# Fitting a nanobody to a bacterial polyketide cyclase

This site on a bacterial polyketide cyclase posed a problem of mixed chemistry. Its helices and loops placed acidic, basic and uncharged polar side chains beside hydrophobic ones, so a binder had to cover nonpolar surface without stranding the polar groups nearby. All structures and outcomes here were computed, and no affinity was measured.

Target sequence: MTMLALGAATLLLASAFGASAHAQSLTPQQARAIVAPLYDALNEPLKKDVSALLASAANADYRSCSTNQDCLGREELAGQFKVFGTIIPDLHWTIKDIWTSGNRIVVRGEASGTPVQPLFGVRPTGKSFRTISIDMFTVRNGKLASAYHVENWAAAMQQIGQ

Starting nanobody: QVQLVESGGGLVQAGGSLRLSCAASGYTSSIWYVGWYRQAPGKERELVAGIFSDNGVTYYADSVKGRFTISRDNAKNTVYLQMNSLKPEDTAVYYCAAKTSDNLGYRYWGQGTQVTVSS

Numbering runs sequentially along each chain, without an antibody scheme. Every mutation was made in the nanobody, on the running best.

## Trial 1: N55→Q and R107→Y

Predicted affinity decreased sharply with N55→Q and R107→Y. In CDR2, N55 had hydrogen-bonded to target Q117, while R107 in CDR3 had formed salt bridges with target D70 and E76. Tyrosine cannot replace that charge, a plausible cost, but the variant's placement was too uncertain to reveal new contacts.

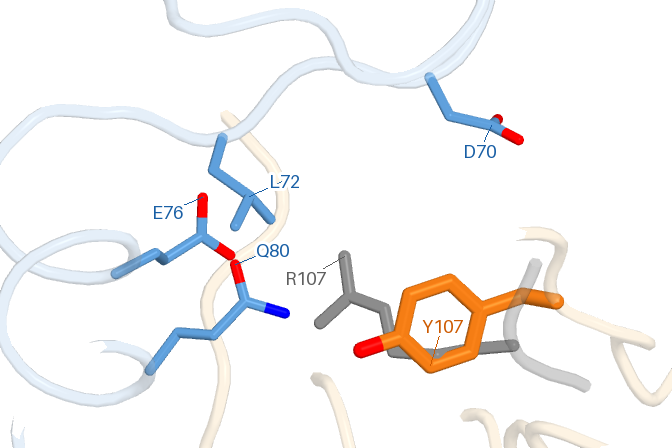
R107→Y near target D70, L72 and E76, with the old side chain gray, the new one orange and target residues blue. Dashes in these pictures mark polar contacts in a single prediction; only those that persist from model to model count as bonds in the text.

## Trial 2: V57→A and R107→K

V57→A with R107→K scored below the running best. Alanine shortened a CDR2 side chain that had rested against target Q117. Lysine kept the charge at 107 but lacked arginine's broad, hydrogen-bonding guanidinium group. No reliable pose emerged, and either loss could have mattered.

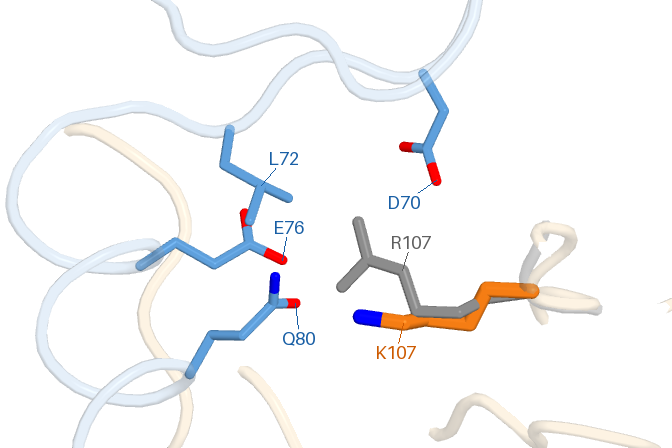
R107→K near target D70 and E76, with the variant laid onto the earlier pose.

## Trial 3: Y33→W and D54→K

The calculation disfavored Y33→W with D54→K. Y33 in CDR1 had lain against target V83, and D54 in CDR2 had touched target P118 and paired with R123. Lysine presumably turned that attraction into repulsion, although the binding geometry remained unresolved.

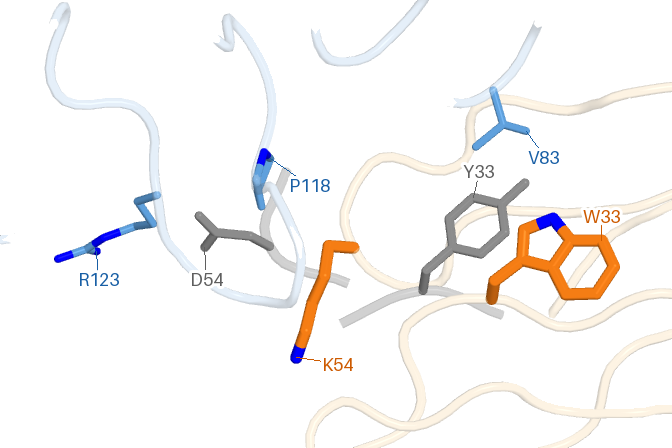
D54→K and Y33→W with target V83, P118 and R123.

## Trial 4: F52→H and Y59→F

F52→H and Y59→F, both in CDR2, gave a poorer predicted binder. F52 had contacted target I87 and Q117, and Y59 had covered target K82 and V83. The first ring became more polar and the second lost its hydroxyl; without a dependable model, the cause stayed open.

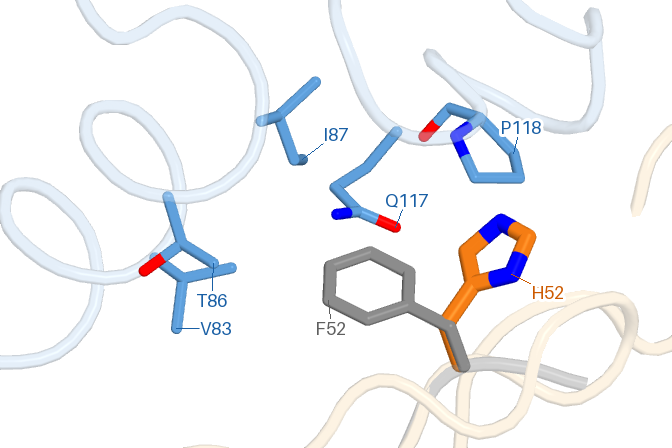
F52→H near target I87 and Q117, with the variant laid onto the earlier pose.

## Trial 5: W32→M and D54→F

W32→M with D54→F came out far behind in the prediction. The broad ring of W32 in CDR1 had spanned target I87, F120 and G121. Methionine offered less surface, and phenylalanine had no charge for target R123. Both were plausible costs, though the variant could not be placed reliably.

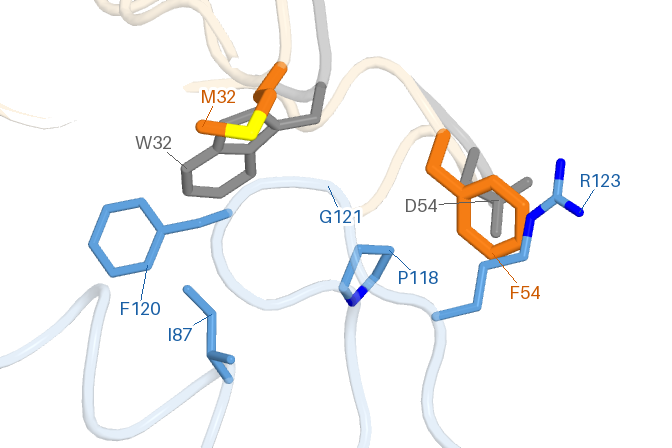
W32→M and D54→F with target I87, F120, G121 and R123.

## Trial 6: N55→Y and R107→Y

N55→Y with R107→Y scored far below the running best. The amide that had bonded to target Q117 became a bulky ring, and target D70 and E76 again lost their arginine partner. The pose was uncertain, but the resemblance to trial 1 cast suspicion on the shared mutation.

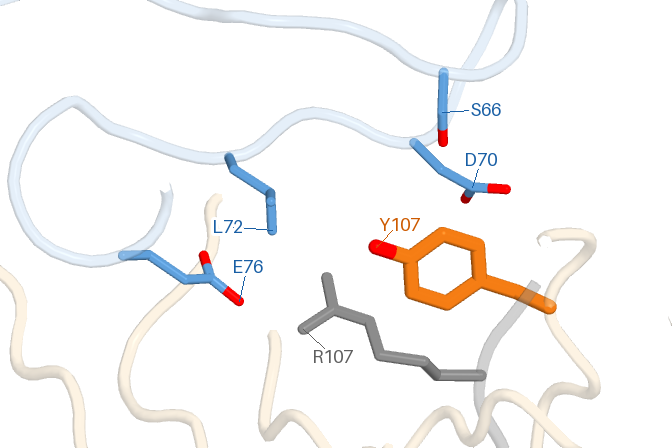
R107→Y beside target S66, D70, L72 and E76.

## Trial 7: D54→R and L104→A

Predicted affinity decreased with D54→R and L104→A. Arginine put a like charge where aspartate had paired with target R123, and alanine removed most of a CDR3 side chain that had met target F120 and M157. Either could have contributed, and no trustworthy pose was obtained.

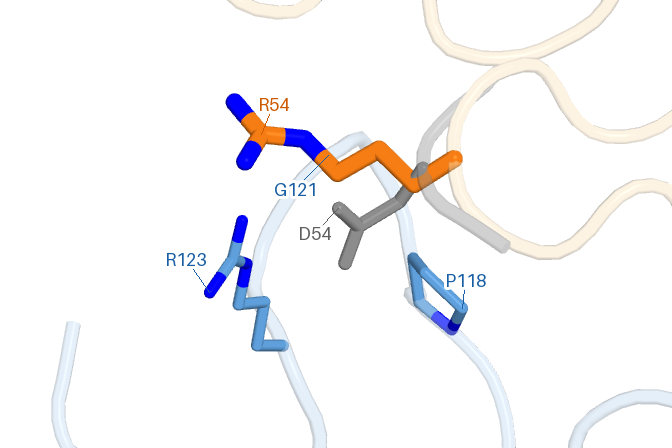
D54→R near target P118, G121 and R123.

## Trial 8: S101→M and R107→Y

The calculation strongly disfavored S101→M with R107→Y. S101 in CDR3 had only grazed target F120, and where methionine would sit was unclear. Tyrosine at 107 had now accompanied a large drop with each partner, suggesting that the charge facing target D70 and E76 mattered. The starting design remained the running best.

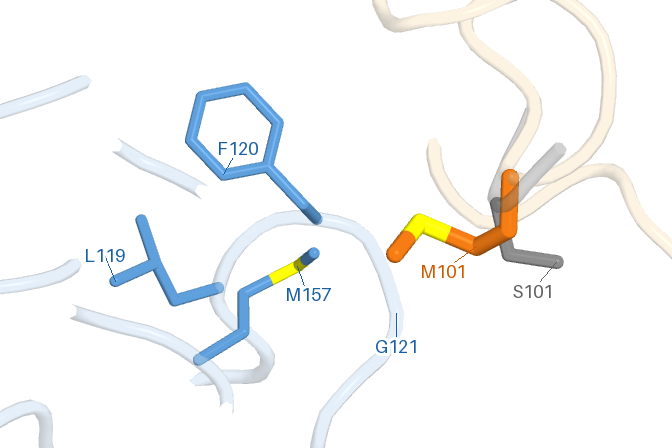
S101→M near target F120 and M157, with the variant laid onto the earlier pose.

## Trial 9: K99→R and Y106→N

Predicted affinity increased greatly with K99→R and Y106→N, and both CDR3 mutations were carried forward. K99 had scarcely reached target Q80, whereas arginine hydrogen-bonded to it. Asparagine kept tyrosine's contact with target T67 and added a hydrogen bond, and the binder's R107 backbone gained one to target D70.

Better pairing with these polar groups apparently outweighed the lost contacts of binder W32 with target I87 and binder F52 with target Q117. Neither mutation could be credited alone.

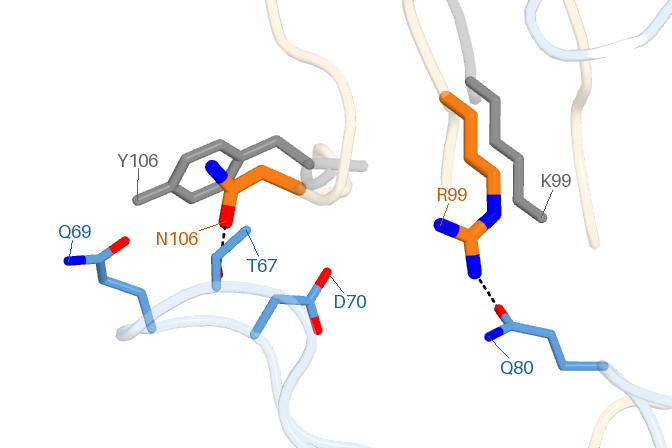
Y106→N and K99→R with target T67, D70 and Q80.

## Trial 10: Y33→R and F52→D

Y33→R with F52→D yielded a much poorer predicted binder. The pose changed: R33 merely brushed target E76, and D52 found no lasting partner. The original rings had covered target V83 and I87, hydrophobic residues that probably suited charged neighbors poorly.

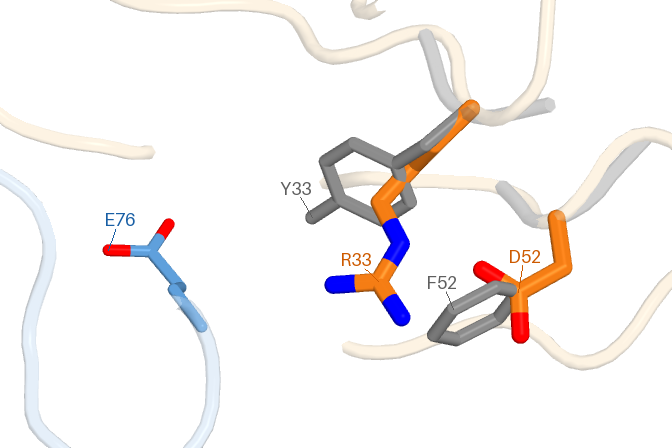
F52→D and Y33→R with target E76, the old binder laid onto the new pose.

## Trial 11: V57→A and R107→N

V57→A with R107→N fell far below the running best in the prediction. Alanine lost steady contact with target Q117. Asparagine kept neither the salt bridges to target D70 and E76 nor the backbone bond to D70. Binder Y59 also left target V83, and binder N106 lost its bond to target T67, suggesting that shortening these side chains loosened neighboring contacts.

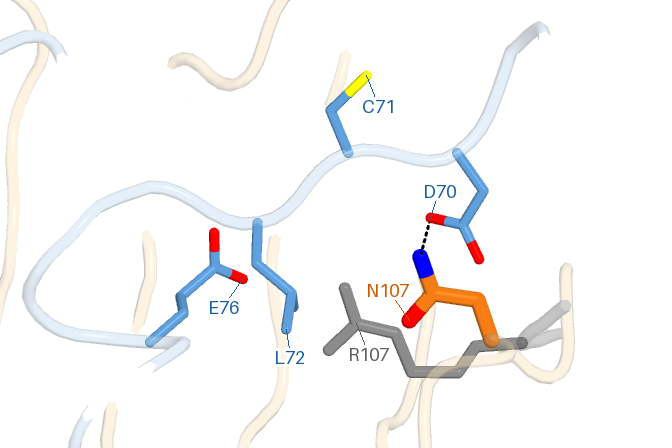
R107→N near target D70, L72 and E76.

## Trial 12: F52→I and V57→N

F52→I with V57→N scored above the running best and replaced it. Where phenylalanine had touched only target I87, isoleucine also reached Q117 and P118. Asparagine kept valine's contact with target Q117 and added a hydrogen bond, while binder W32 regained target I87. A compact, branched hydrophobe beside an amide seemed to suit this mixed surface, though their contributions were not separated.

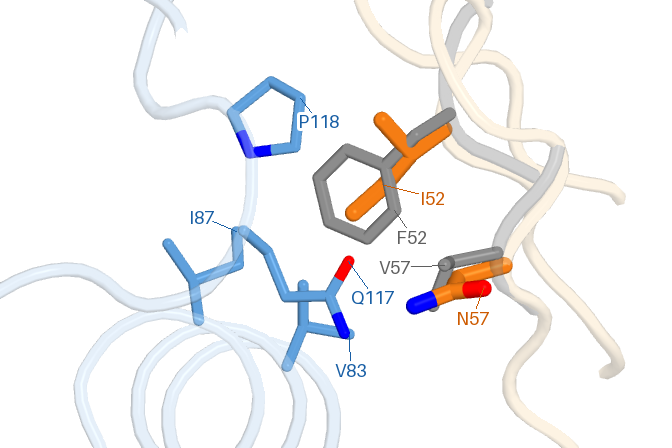
F52→I and V57→N with target I87, Q117 and P118.

## Trial 13: W32→Y and N106→I

Predicted affinity decreased steeply with W32→Y and N106→I. In an altered pose, Y32 lay against target G79, Q80 and V83 instead of I87, F120 and G121. Isoleucine could not reproduce asparagine's hydrogen bond to target T67 and made no stable contact. As with methionine earlier, the smaller residue at 32 may have covered tryptophan's patch inadequately.

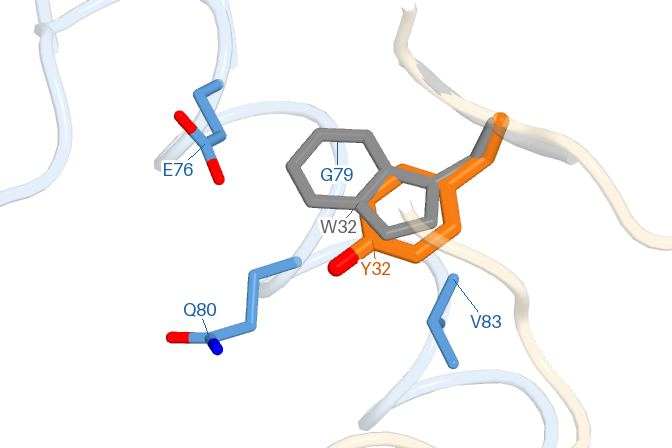
W32→Y near target G79, Q80 and V83, with the old binder laid onto the new pose.

## Trial 14: D54→Y and N57→G

D54→Y with N57→G was heavily disfavored by the calculation. Tyrosine still touched target P118 but gave up the salt bridge to R123. Glycine lost the hydrogen bond to target Q117 and only skimmed it and T86. A new contact between binder I52 and target T86 apparently could not offset these polar losses.

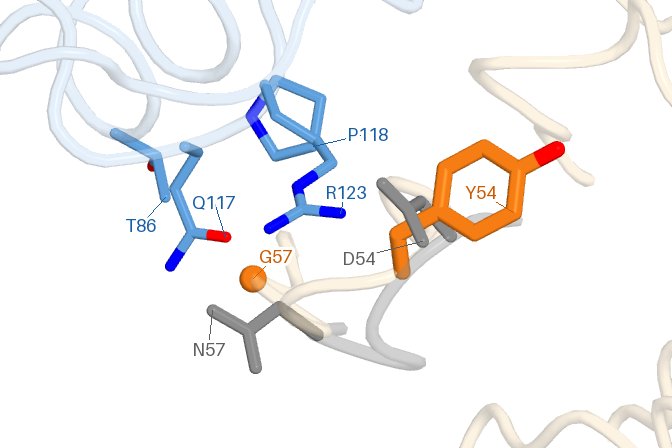
D54→Y and N57→G with target T86, Q117, P118 and R123.

## Trial 15: R99→M and L104→Y

R99→M with L104→Y came out ahead in the prediction and became the running best. Leucine had by then contacted only target F120, whereas tyrosine extended across F120, W153, A154 and M157. Methionine surrendered the hydrogen bond to target Q80 and only lightly touched it and F120.

Elsewhere, binder W32 reached target L119, and binder R107 and W109 gained hydrogen bonds to target S66 and D70, respectively. Binder N106 lost its bond to target T67, and R107 its salt bridge to target E76. Wider hydrophobic coverage was a likely source of the gain, but Y104 was never tested alone.

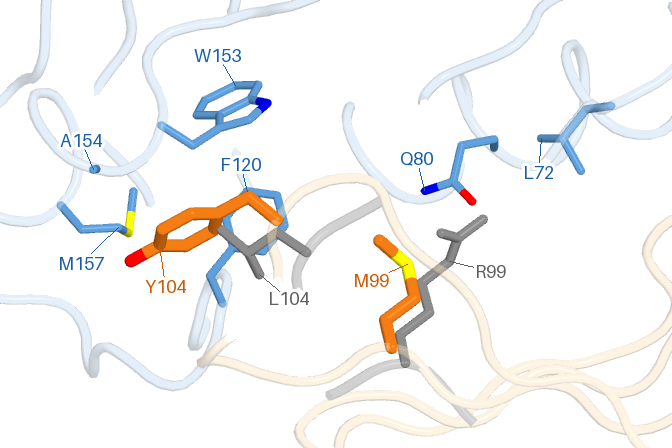
L104→Y and R99→M with target Q80, F120, W153, A154 and M157.

## Trial 16: D54→E and N57→P

D54→E with N57→P made a poorer predicted binder. Despite keeping the charge, the longer glutamate held neither target P118 nor R123. Proline lay against target T86 and Q117 but could not retain the hydrogen bond. Binder Y59 gained target G79, while binder W32, I52 and N55 lost target L119, Q117 and P118, respectively. Side-chain length and loop shape may therefore have mattered alongside charge.

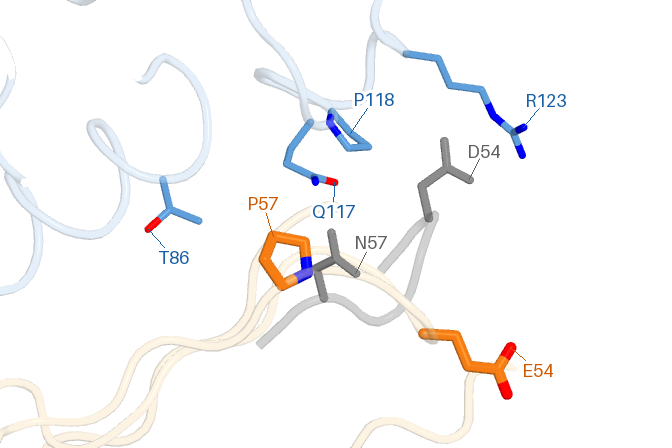
N57→P and D54→E with target T86, Q117, P118 and R123.

## The final design

The best design came from trial 15 and carried F52→I, V57→N, K99→M, L104→Y and Y106→N relative to the start. Its predicted affinity was far higher, and its interface was modelled with confidence.

Final nanobody: QVQLVESGGGLVQAGGSLRLSCAASGYTSSIWYVGWYRQAPGKERELVAGIISDNGNTYYADSVKGRFTISRDNAKNTVYLQMNSLKPEDTAVYYCAAMTSDNYGNRYWGQGTQVTVSS

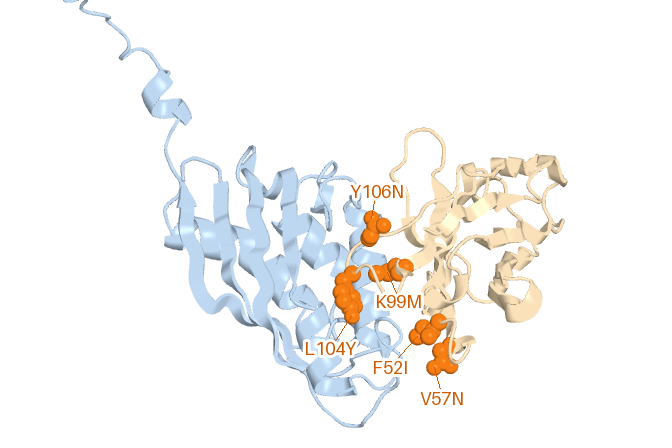
The final complex, with the target pale blue, the binder pale orange and side chains that differ from the start as orange spheres.

## What this target wants from a binder

Mutations always came in pairs, so each preference is an inference. The predictions favored broad aromatic coverage around target F120, with binder W32 extending to I87, L119 and G121, and binder Y104 to W153, A154 and M157. In CDR2 they favored a branched hydrophobe at 52, a short acid at 54 for target R123, and an amide at 57 for target Q117.

The acidic side was best served by arginine at binder 107 facing target D70, supported by framework W109 at D70 and R45 at E76. Binder Y33 and Y59 covered target V83. The hydrogen bonds from binder 99 and 106 appeared more dispensable, since the best design lacked them.

The predictions argued against shrinking binder W32, placing charges against target V83 and I87, or cutting binder 57 to alanine or glycine. Every variant that replaced binder D54 or R107 came out behind in the prediction, even when the charge was preserved.